# Reading a nanobody interface on a putative quinol monooxygenase

The target is a putative quinol monooxygenase from Alphaproteobacteria, possibly one domain of it. Its binding site spans a helical stretch, a neighboring strand and the loop between them.

Target sequence: MVSLMAIIRCKPGSVETVLGALLAVGDYVKAHEAGTLDYVVIRSTDDPSILITQERFADAAAMTAHNDGDGSKAFFSATIGLLGEVTVHVGDVVNAVSAKR

Starting nanobody: QVQLVESGGGLVQAGDSLRLSCAASGRTLSSITFAWFRQAPGKEREFVAAISGIGGITYYADSVRGRFTISKDNAKNTVNLRMNSLKSEDTAIYYCAATNKYSFFKVYYPEFYQYWGQGTQVTVSS

In silico complex, binder last:
């Protein structure tokens, strides 16, 4: 099981457009990507120019299918000129714990 | 740690084609941005082409647009540069570079890339 985190710095005035593009990726994932197990979009409360994704894939092939897929291509097409630097970290899931309520 | 090894360089005639390969190890290509840079004697390292990890977005220097094609092969863990219609001014050492970052405007700069190959010589004679 593979996890990906993207830290996306948006240019001034572009956060809402980039956020909308990330939500559209989420819609594509739900409709088309069985191997994308989680897709979480996060607005930073500390820096309003930062959006974060937390993504979980069944394996490296599922991550590659997402990264090379039409949802990801559409995101970058929609956000041309709107992004600053994006940093991507990929790792294996070592442990995951959820508290019961 | 990413290890990059270039291959496919050589001596060719003007107008010929050549295909460079960059073999990557240690990481999956789909999350890594790759670029080719070149350096002629006495000149600074110059951007040639890049391909983003996510989305597969390609970038080209104006001097090579329409002649060179960057692509990646995730099954072979290679990034390729197909060079058509070679000119004497394409003579240089060609370097493969990689980073876990993406930036629409920073992909052109050598400082953006964390990992570098040792280079392969391309010589184009008239």
């Amino acid at each position: 099981m593979v996890s990906l985190m993207a830290i996306i710095r948006c240019k001034p005035g572009s956060v809402e457009t980039v956020l909308g593009a990330l939500l559209a990726v989420g819609d594509y994932v739900k409709a088309h990507e069985a191997g994308t197990l989680d897709y979480v979009v996060i607005r930073s409360t500390d820096d309003p120019s930062i959006l974060i994704t937390q993504e979980r894939f069944a394996d490296a092939a599922a991550m590659t299918a997402h990264n090379d897929g039409d949802g990801s291509k559409a995101f970058f097409s929609a956000t041309i000129g709107l992004l600053g630097e994006v940093t991507v970290h990929v790792g294996d899931v070592v442990n995951a714990v959820s508290a019961k309520r | 740690q990413v290890q990059l090894v270039e291959s496919g360089g050589g001596l060719v005639q003007a107008g010929d084609s050549l295909r460079l390969s960059c073999a990557a190890s240690g990481r999956t290509l789909s999350s890594i941005t790759f670029a080719w840079f070149r350096q002629a004697p006495g000149k600074e390292r110059e951007f040639v082409a890049a391909i983003s990890g996510i989305g597969g977005i390609t970038y080209y220097a104006d001097s090579v647009r329409g002649r060179f094609t960057i692509s990646k092969d995730n099954a072979k863990n290679t990034v390729n540069l197909r060079m058509n219609s070679l000119k004497s001014e394409d003579t240089a050492i060609y370097y493969c570079a990689a980073t876990n970052k993406y930036s629409f405007f920073k992909v052109y700069y050598p400082e953006f890339y964390q990992y570098w190959g040792q280079g392969t010589q391309v010589t184009v004679s008239s």

Numbering is sequential along each chain, without an antibody scheme. The binder's CDR1, CDR2 and nearby framework meet the helical stretch around target N67, while CDR3 runs along target E85 to V88. All structures and outcomes here are computed predictions from a model's assessment of the interface, and none is measured.

## 1. S31T and I54L

Problem: Binder S31 in CDR1 grazes target N67, V88 and V90, while I54 in CDR2 rests against target N67, F76 and V88. What do S31T and I54L do together?

Solution: The candidate ranks worse than the start. T31 meets target M63 and V90, and L54 keeps the same partners, but binder F105 leaves target K11. The altered branching may fit less well, though neither substitution is isolated.

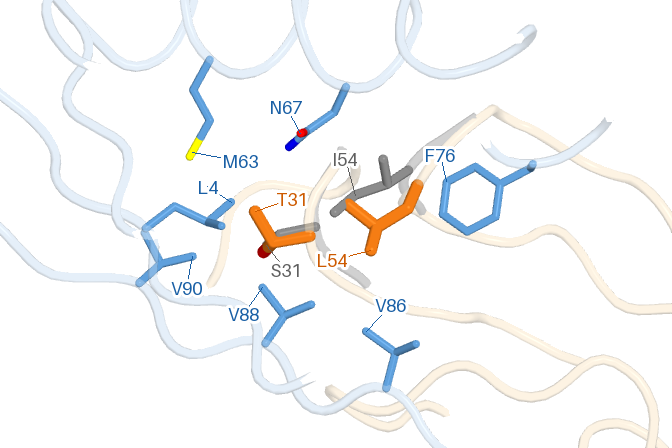
S31T and I54L near target M63, N67, F76, V88 and V90, with old side chains gray, new ones orange and target residues blue. Dashes in these pictures mark polar contacts in a single prediction; the description keeps to bonds found in a majority of the models.

## 2. S30F and K106D

Problem: Binder S30 in CDR1 hydrogen-bonds to target T64 and N67, and K106 in CDR3 brushes target E85. How do S30F and K106D fare?

Solution: The pair is computed to be strongly unfavorable, and the model cannot place the binder reliably. Either could be responsible: phenylalanine replaces a hydroxyl with bulk, and aspartate brings negative charge toward a glutamate.

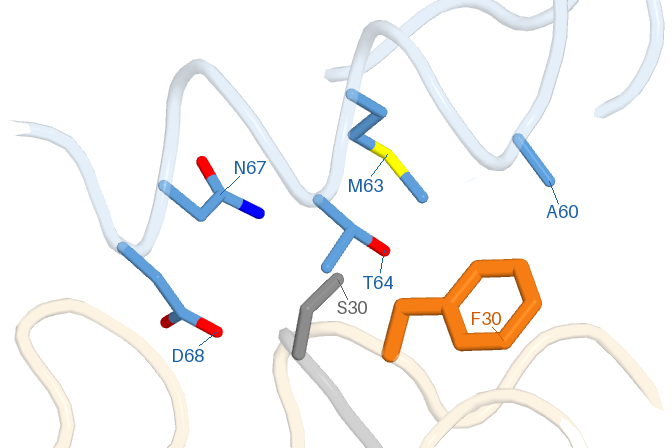
S30F beside target M63, T64, N67 and D68.

## 3. Y102W

Problem: Binder Y102 in CDR3 lies against target F76 and V86, sharing a backbone hydrogen bond with the latter. What follows from Y102W?

Solution: It ranks better and becomes the running best. W102 keeps the backbone bond but loses the side-chain packing, and binder F105 leaves target K11. These contacts do not explain the gain, but they suggest that tyrosine's packing is dispensable.

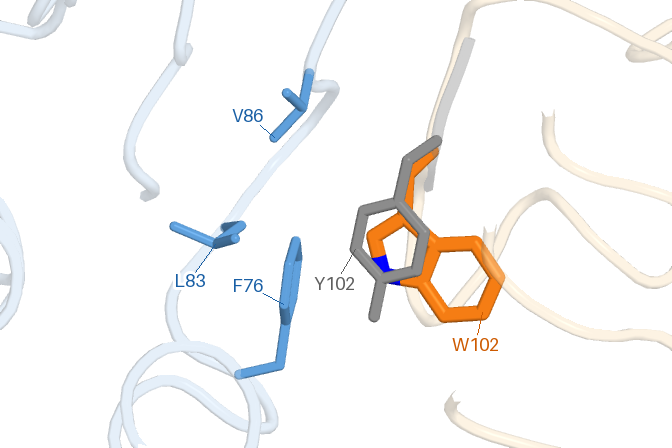
Y102W beside target F76, L83 and V86.

## 4. N100D

Problem: Binder N100 in CDR3 bonds to the backbone of target V88 through both main chain and side chain. What does the similarly shaped N100D do?

Solution: By the model, this candidate is much less likely to bind, and its placement is uncertain. Aspartate cannot donate a hydrogen bond as the amide can, and it probably puts a charge against a backbone carbonyl.

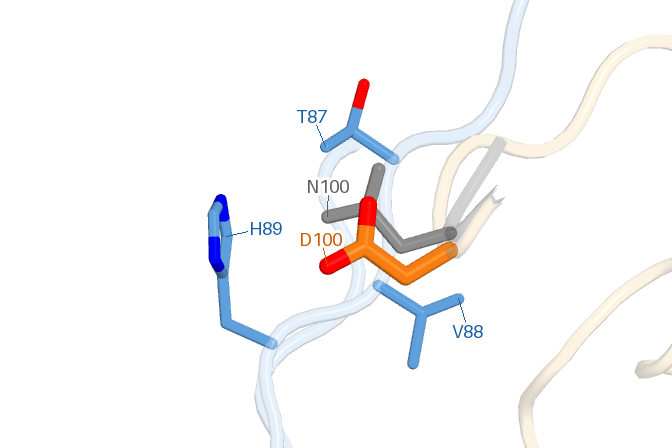
N100D, laid onto the earlier pose, beside target T87, V88 and H89.

## 5. S31G and F112Y

Problem: Binder S31 lightly contacts target N67, V88 and V90, and F112 in CDR3 now just reaches target E85. Where do S31G and F112Y rank?

Solution: They rank worse than the running best. Both new residues make only faint contact. Binder W102 gains packing with target L83 and V86, but S30 loses hydrogen bonds to target T64 and N67. Glycine may loosen CDR1, although the tyrosine could also contribute.

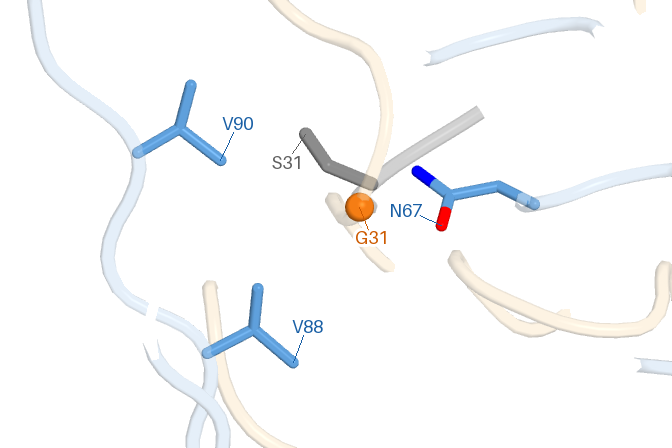
S31G near target N67, V88 and V90.

## 6. G53P and F104Y

Problem: Binder G53 in CDR2 skims target N67 and D68, while F104 in CDR3 sits against target I80 and L83. What comes of G53P with F104Y?

Solution: The candidate ranks far worse. Y104 keeps both partners and adds a hydrogen bond to the backbone of target F76, while P53 only grazes target N67. Proline may distort CDR2, or the hydroxyl may suit the hydrophobic patch poorly.

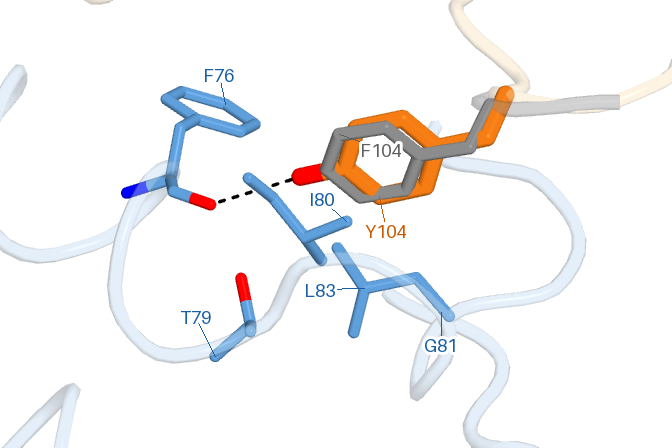
F104Y among target F76, T79, I80 and L83.

## 7. I54L and K101T

Problem: Binder I54 contacts target N67 and F76, and K101 in CDR3 forms a salt bridge with target E85. How does the model judge I54L with K101T?

Solution: It finds binding much less likely and settles on no dependable arrangement. Since L54 keeps its contacts in candidate 1, the lost positive charge is the likelier cause, though it is not tested alone.

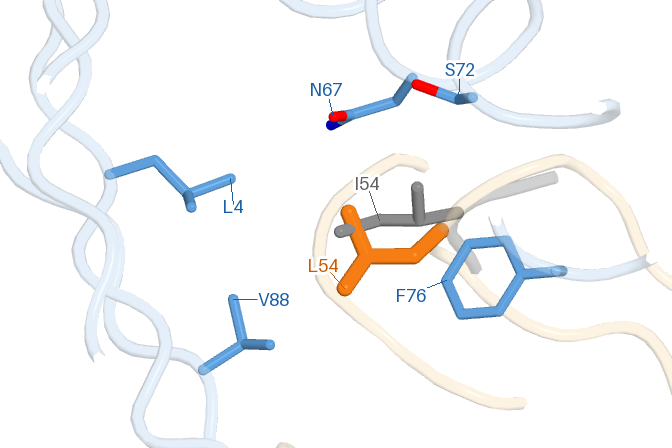
I54L near target L4, N67, F76 and V88.

## 8. G55L

Problem: Binder G55 in CDR2 makes a backbone-to-backbone hydrogen bond with target N67. What happens with G55L?

Solution: The substitution is computed to be highly unfavorable, leaving the complex poorly defined. Such a close approach probably needs glycine's small size or the backbone angles it allows.

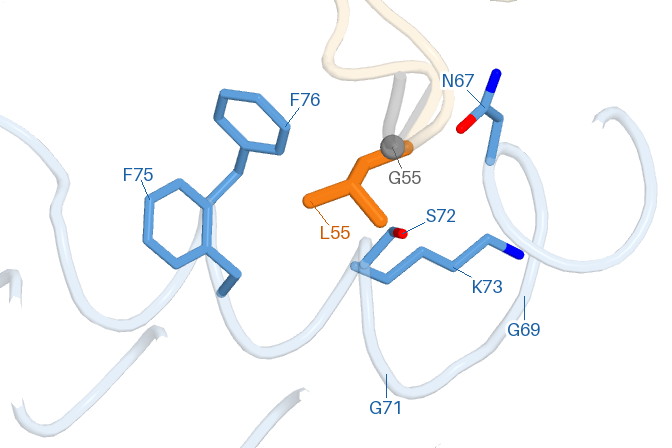
G55L, laid onto the earlier pose, near target N67, S72, K73 and F76.

## 9. F112Q

Problem: Binder F112 has only marginal contact with target E85. What is the effect of F112Q?

Solution: The candidate ranks far worse. Q112 has no lasting target contact, and binder F104 trades target I80 for F76. So large a drop suggests that the ring supports the shape of CDR3, which the interface contacts alone cannot show.

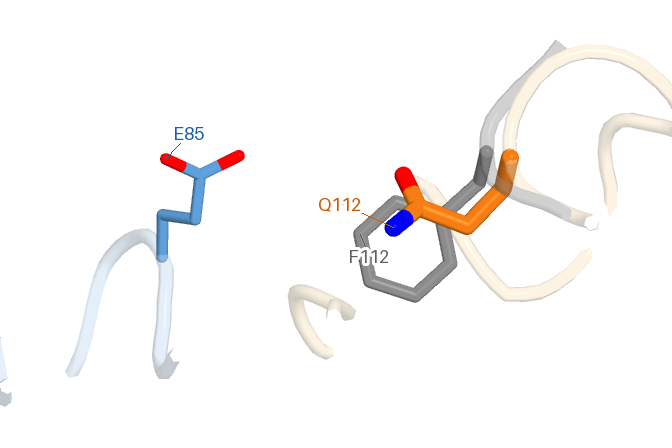
F112Q near target E85.

## 10. I57K and S103G

Problem: Binder I57 in CDR2 leans on target F76, and S103 in CDR3 brushes target G84. How do I57K and S103G compare with the running best?

Solution: Predicted binding is much less likely, with no trustworthy placement. Lysine may be a poor substitute for a compact hydrophobic contact, or glycine may make CDR3 too flexible.

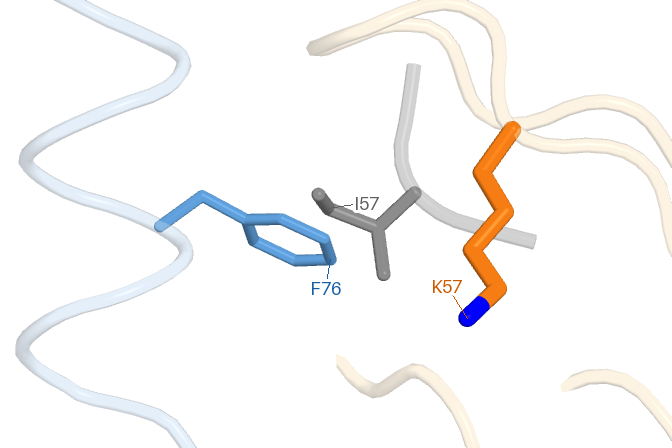
I57K beside target F76.

## 11. T28M and N100T

Problem: Binder T28 in CDR1 touches target M63, and N100 bonds to the backbone of target V88. What do T28M and N100T bring?

Solution: Together they rank far worse. M28 reaches target V2, M63 and V90, but T100 keeps only the main-chain bond, and binder K106 loses a salt bridge to target E85. As with N100D, the missing amide is a plausible cause, though methionine may share the blame.

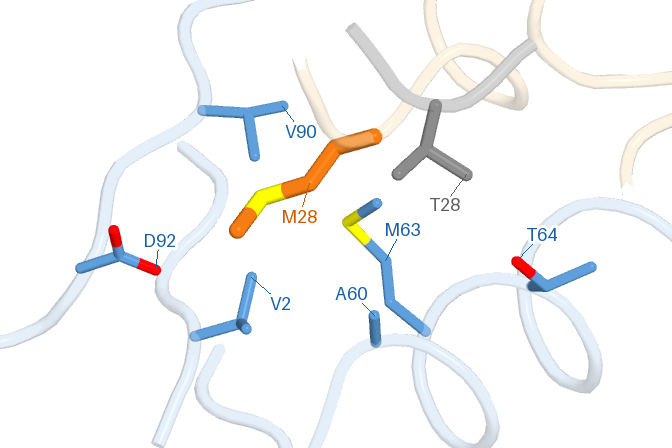
T28M near target V2, M63 and V90.

## 12. L29V and F105K

Problem: Neither binder L29 in CDR1 nor F105 in CDR3 has a persistent target contact in the running best. What do L29V and F105K change?

Solution: The pair is computed to be favorable and joins W102 in the running best. Neither new residue holds a steady contact, while binder S30 loosens its hold on target N67 and F104 leaves target I80. The contacts offer no explanation for the gain.

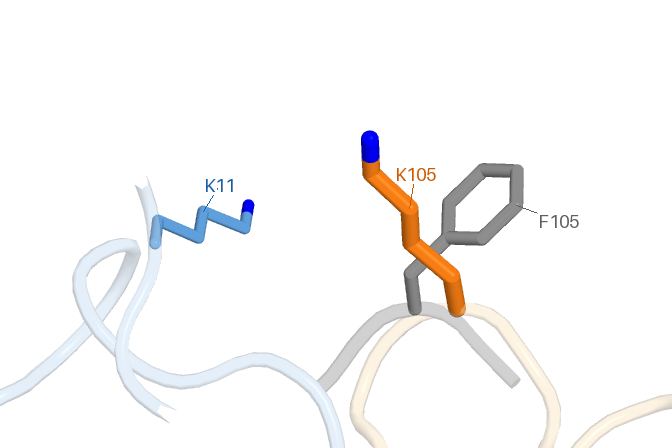
F105K near target K11.

## 13. S31N

Problem: Binder S31 lightly touches target M63, N67, V88 and V90. How does S31N do by itself?

Solution: It ranks worse, even though N31 settles against target V90 and binder F104 gains contact with target L83. With threonine and glycine also appearing in lower-ranked candidates, serine may offer the best balance of small size and loop restraint.

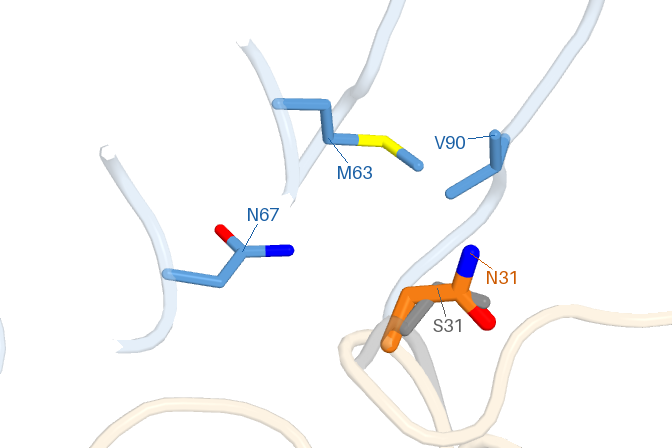
S31N near target M63, N67 and V90.

## 14. S30K

Problem: Binder S30 hydrogen-bonds to target T64 and, through a backbone bond, to target N67. What does S30K produce?

Solution: By the model, binding becomes far less likely. The binder shifts, and K30 forms a salt bridge with target D92. Binder K72 loses its bridge to target D68, and N100 its bonds to target V88. As with phenylalanine, a large side chain seems not to fit serine's place.

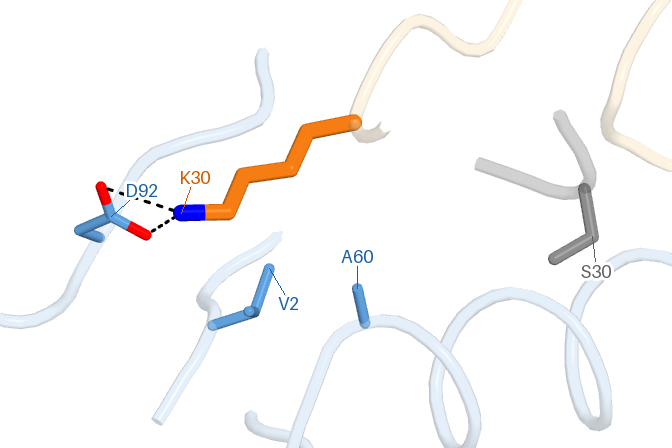
S30K near target V2, A60 and D92, with the old binder laid onto the new pose.

## 15. I57V and W102Q

Problem: Binder I57 rests on target F76, and W102 shares a backbone bond with target V86. What results from I57V with W102Q?

Solution: The candidate ranks better and becomes the running best. Both contacts survive, and binder F104 gains packing with target F76, T79 and I80. The smaller side chains may make room for that ring, though neither can be credited alone.

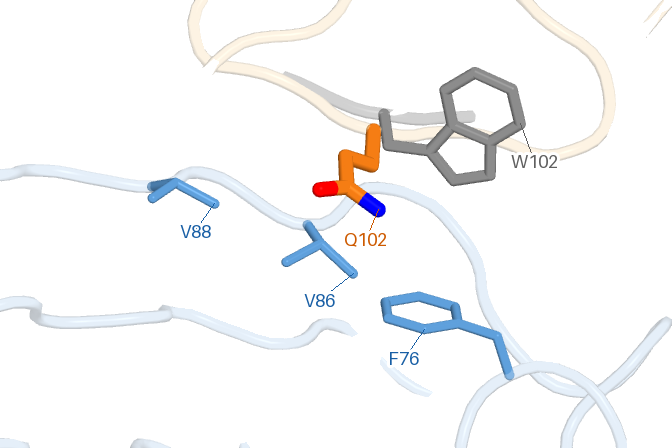
W102Q beside target F76, V86 and V88.

## 16. F104L

Problem: Binder F104 nestles among target F76, T79, I80 and L83. How does F104L rank?

Solution: It is computed to be unfavorable. L104 merely grazes target G81, so leucine, although hydrophobic, apparently lacks the reach and breadth to cover this patch.

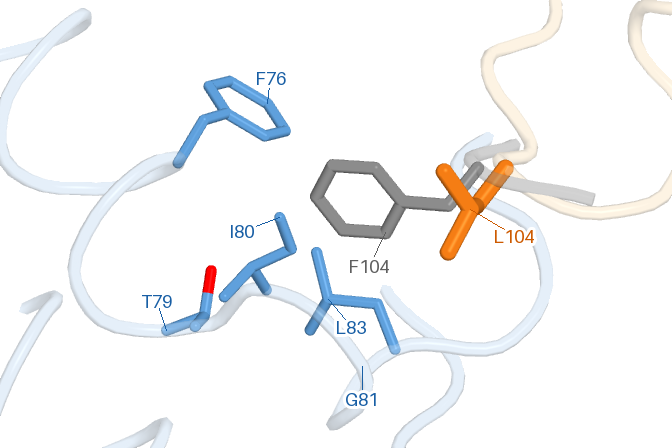
F104L near target F76, T79, I80, G81 and L83.

## What the target asks of a binder

The overall best is candidate 15, carrying L29V, I57V, Y102Q and F105K. It ranks far better than the start, and its interface is predicted with confidence.

Final sequence: QVQLVESGGGLVQAGDSLRLSCAASGRTVSSITFAWFRQAPGKEREFVAAISGIGGVTYYADSVRGRFTISKDNAKNTVNLRMNSLKSEDTAIYYCAATNKQSFKKVYYPEFYQYWGQGTQVTVSS

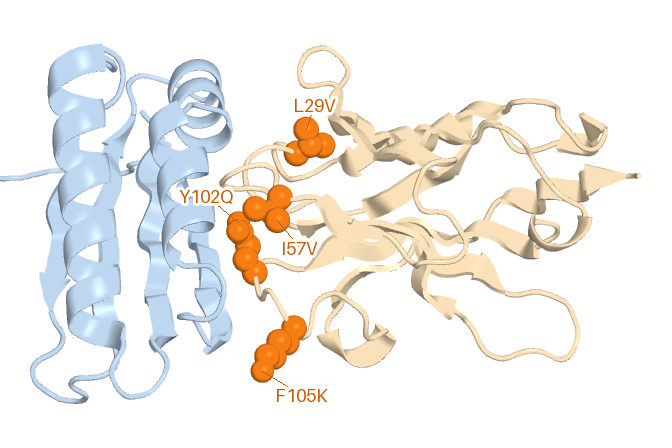
The final complex, with the target pale blue, the binder pale orange and side chains that differ from the start as orange spheres.

Along the helical stretch, the predictions favor small binder residues: serine at 30 for target T64 and N67, serine at 31 beside target M63, and glycine at 55 against target N67. Framework K72 and N74 engage target D68, though neither is varied here.

Along the strand, they favor the amide of binder N100 for target V88, with lysines at 101 and 106 for target E85. Binder position 102 keeps its backbone bond to target V86 without needing an aromatic side chain. The hydrophobic patch around target F76 takes binder I54, V57 and the ring of F104, while binder F112 appears to matter beyond its modest contact.

The predictions argue against bulk at binder positions 30 and 55, replacing N100, and giving up the rings at 104 or 112. Paired substitutions also caution, less firmly, against proline at 53, lysine at 57 and removing positive charge near target E85. An added salt bridge or hydrogen bond does not by itself make a candidate rank better.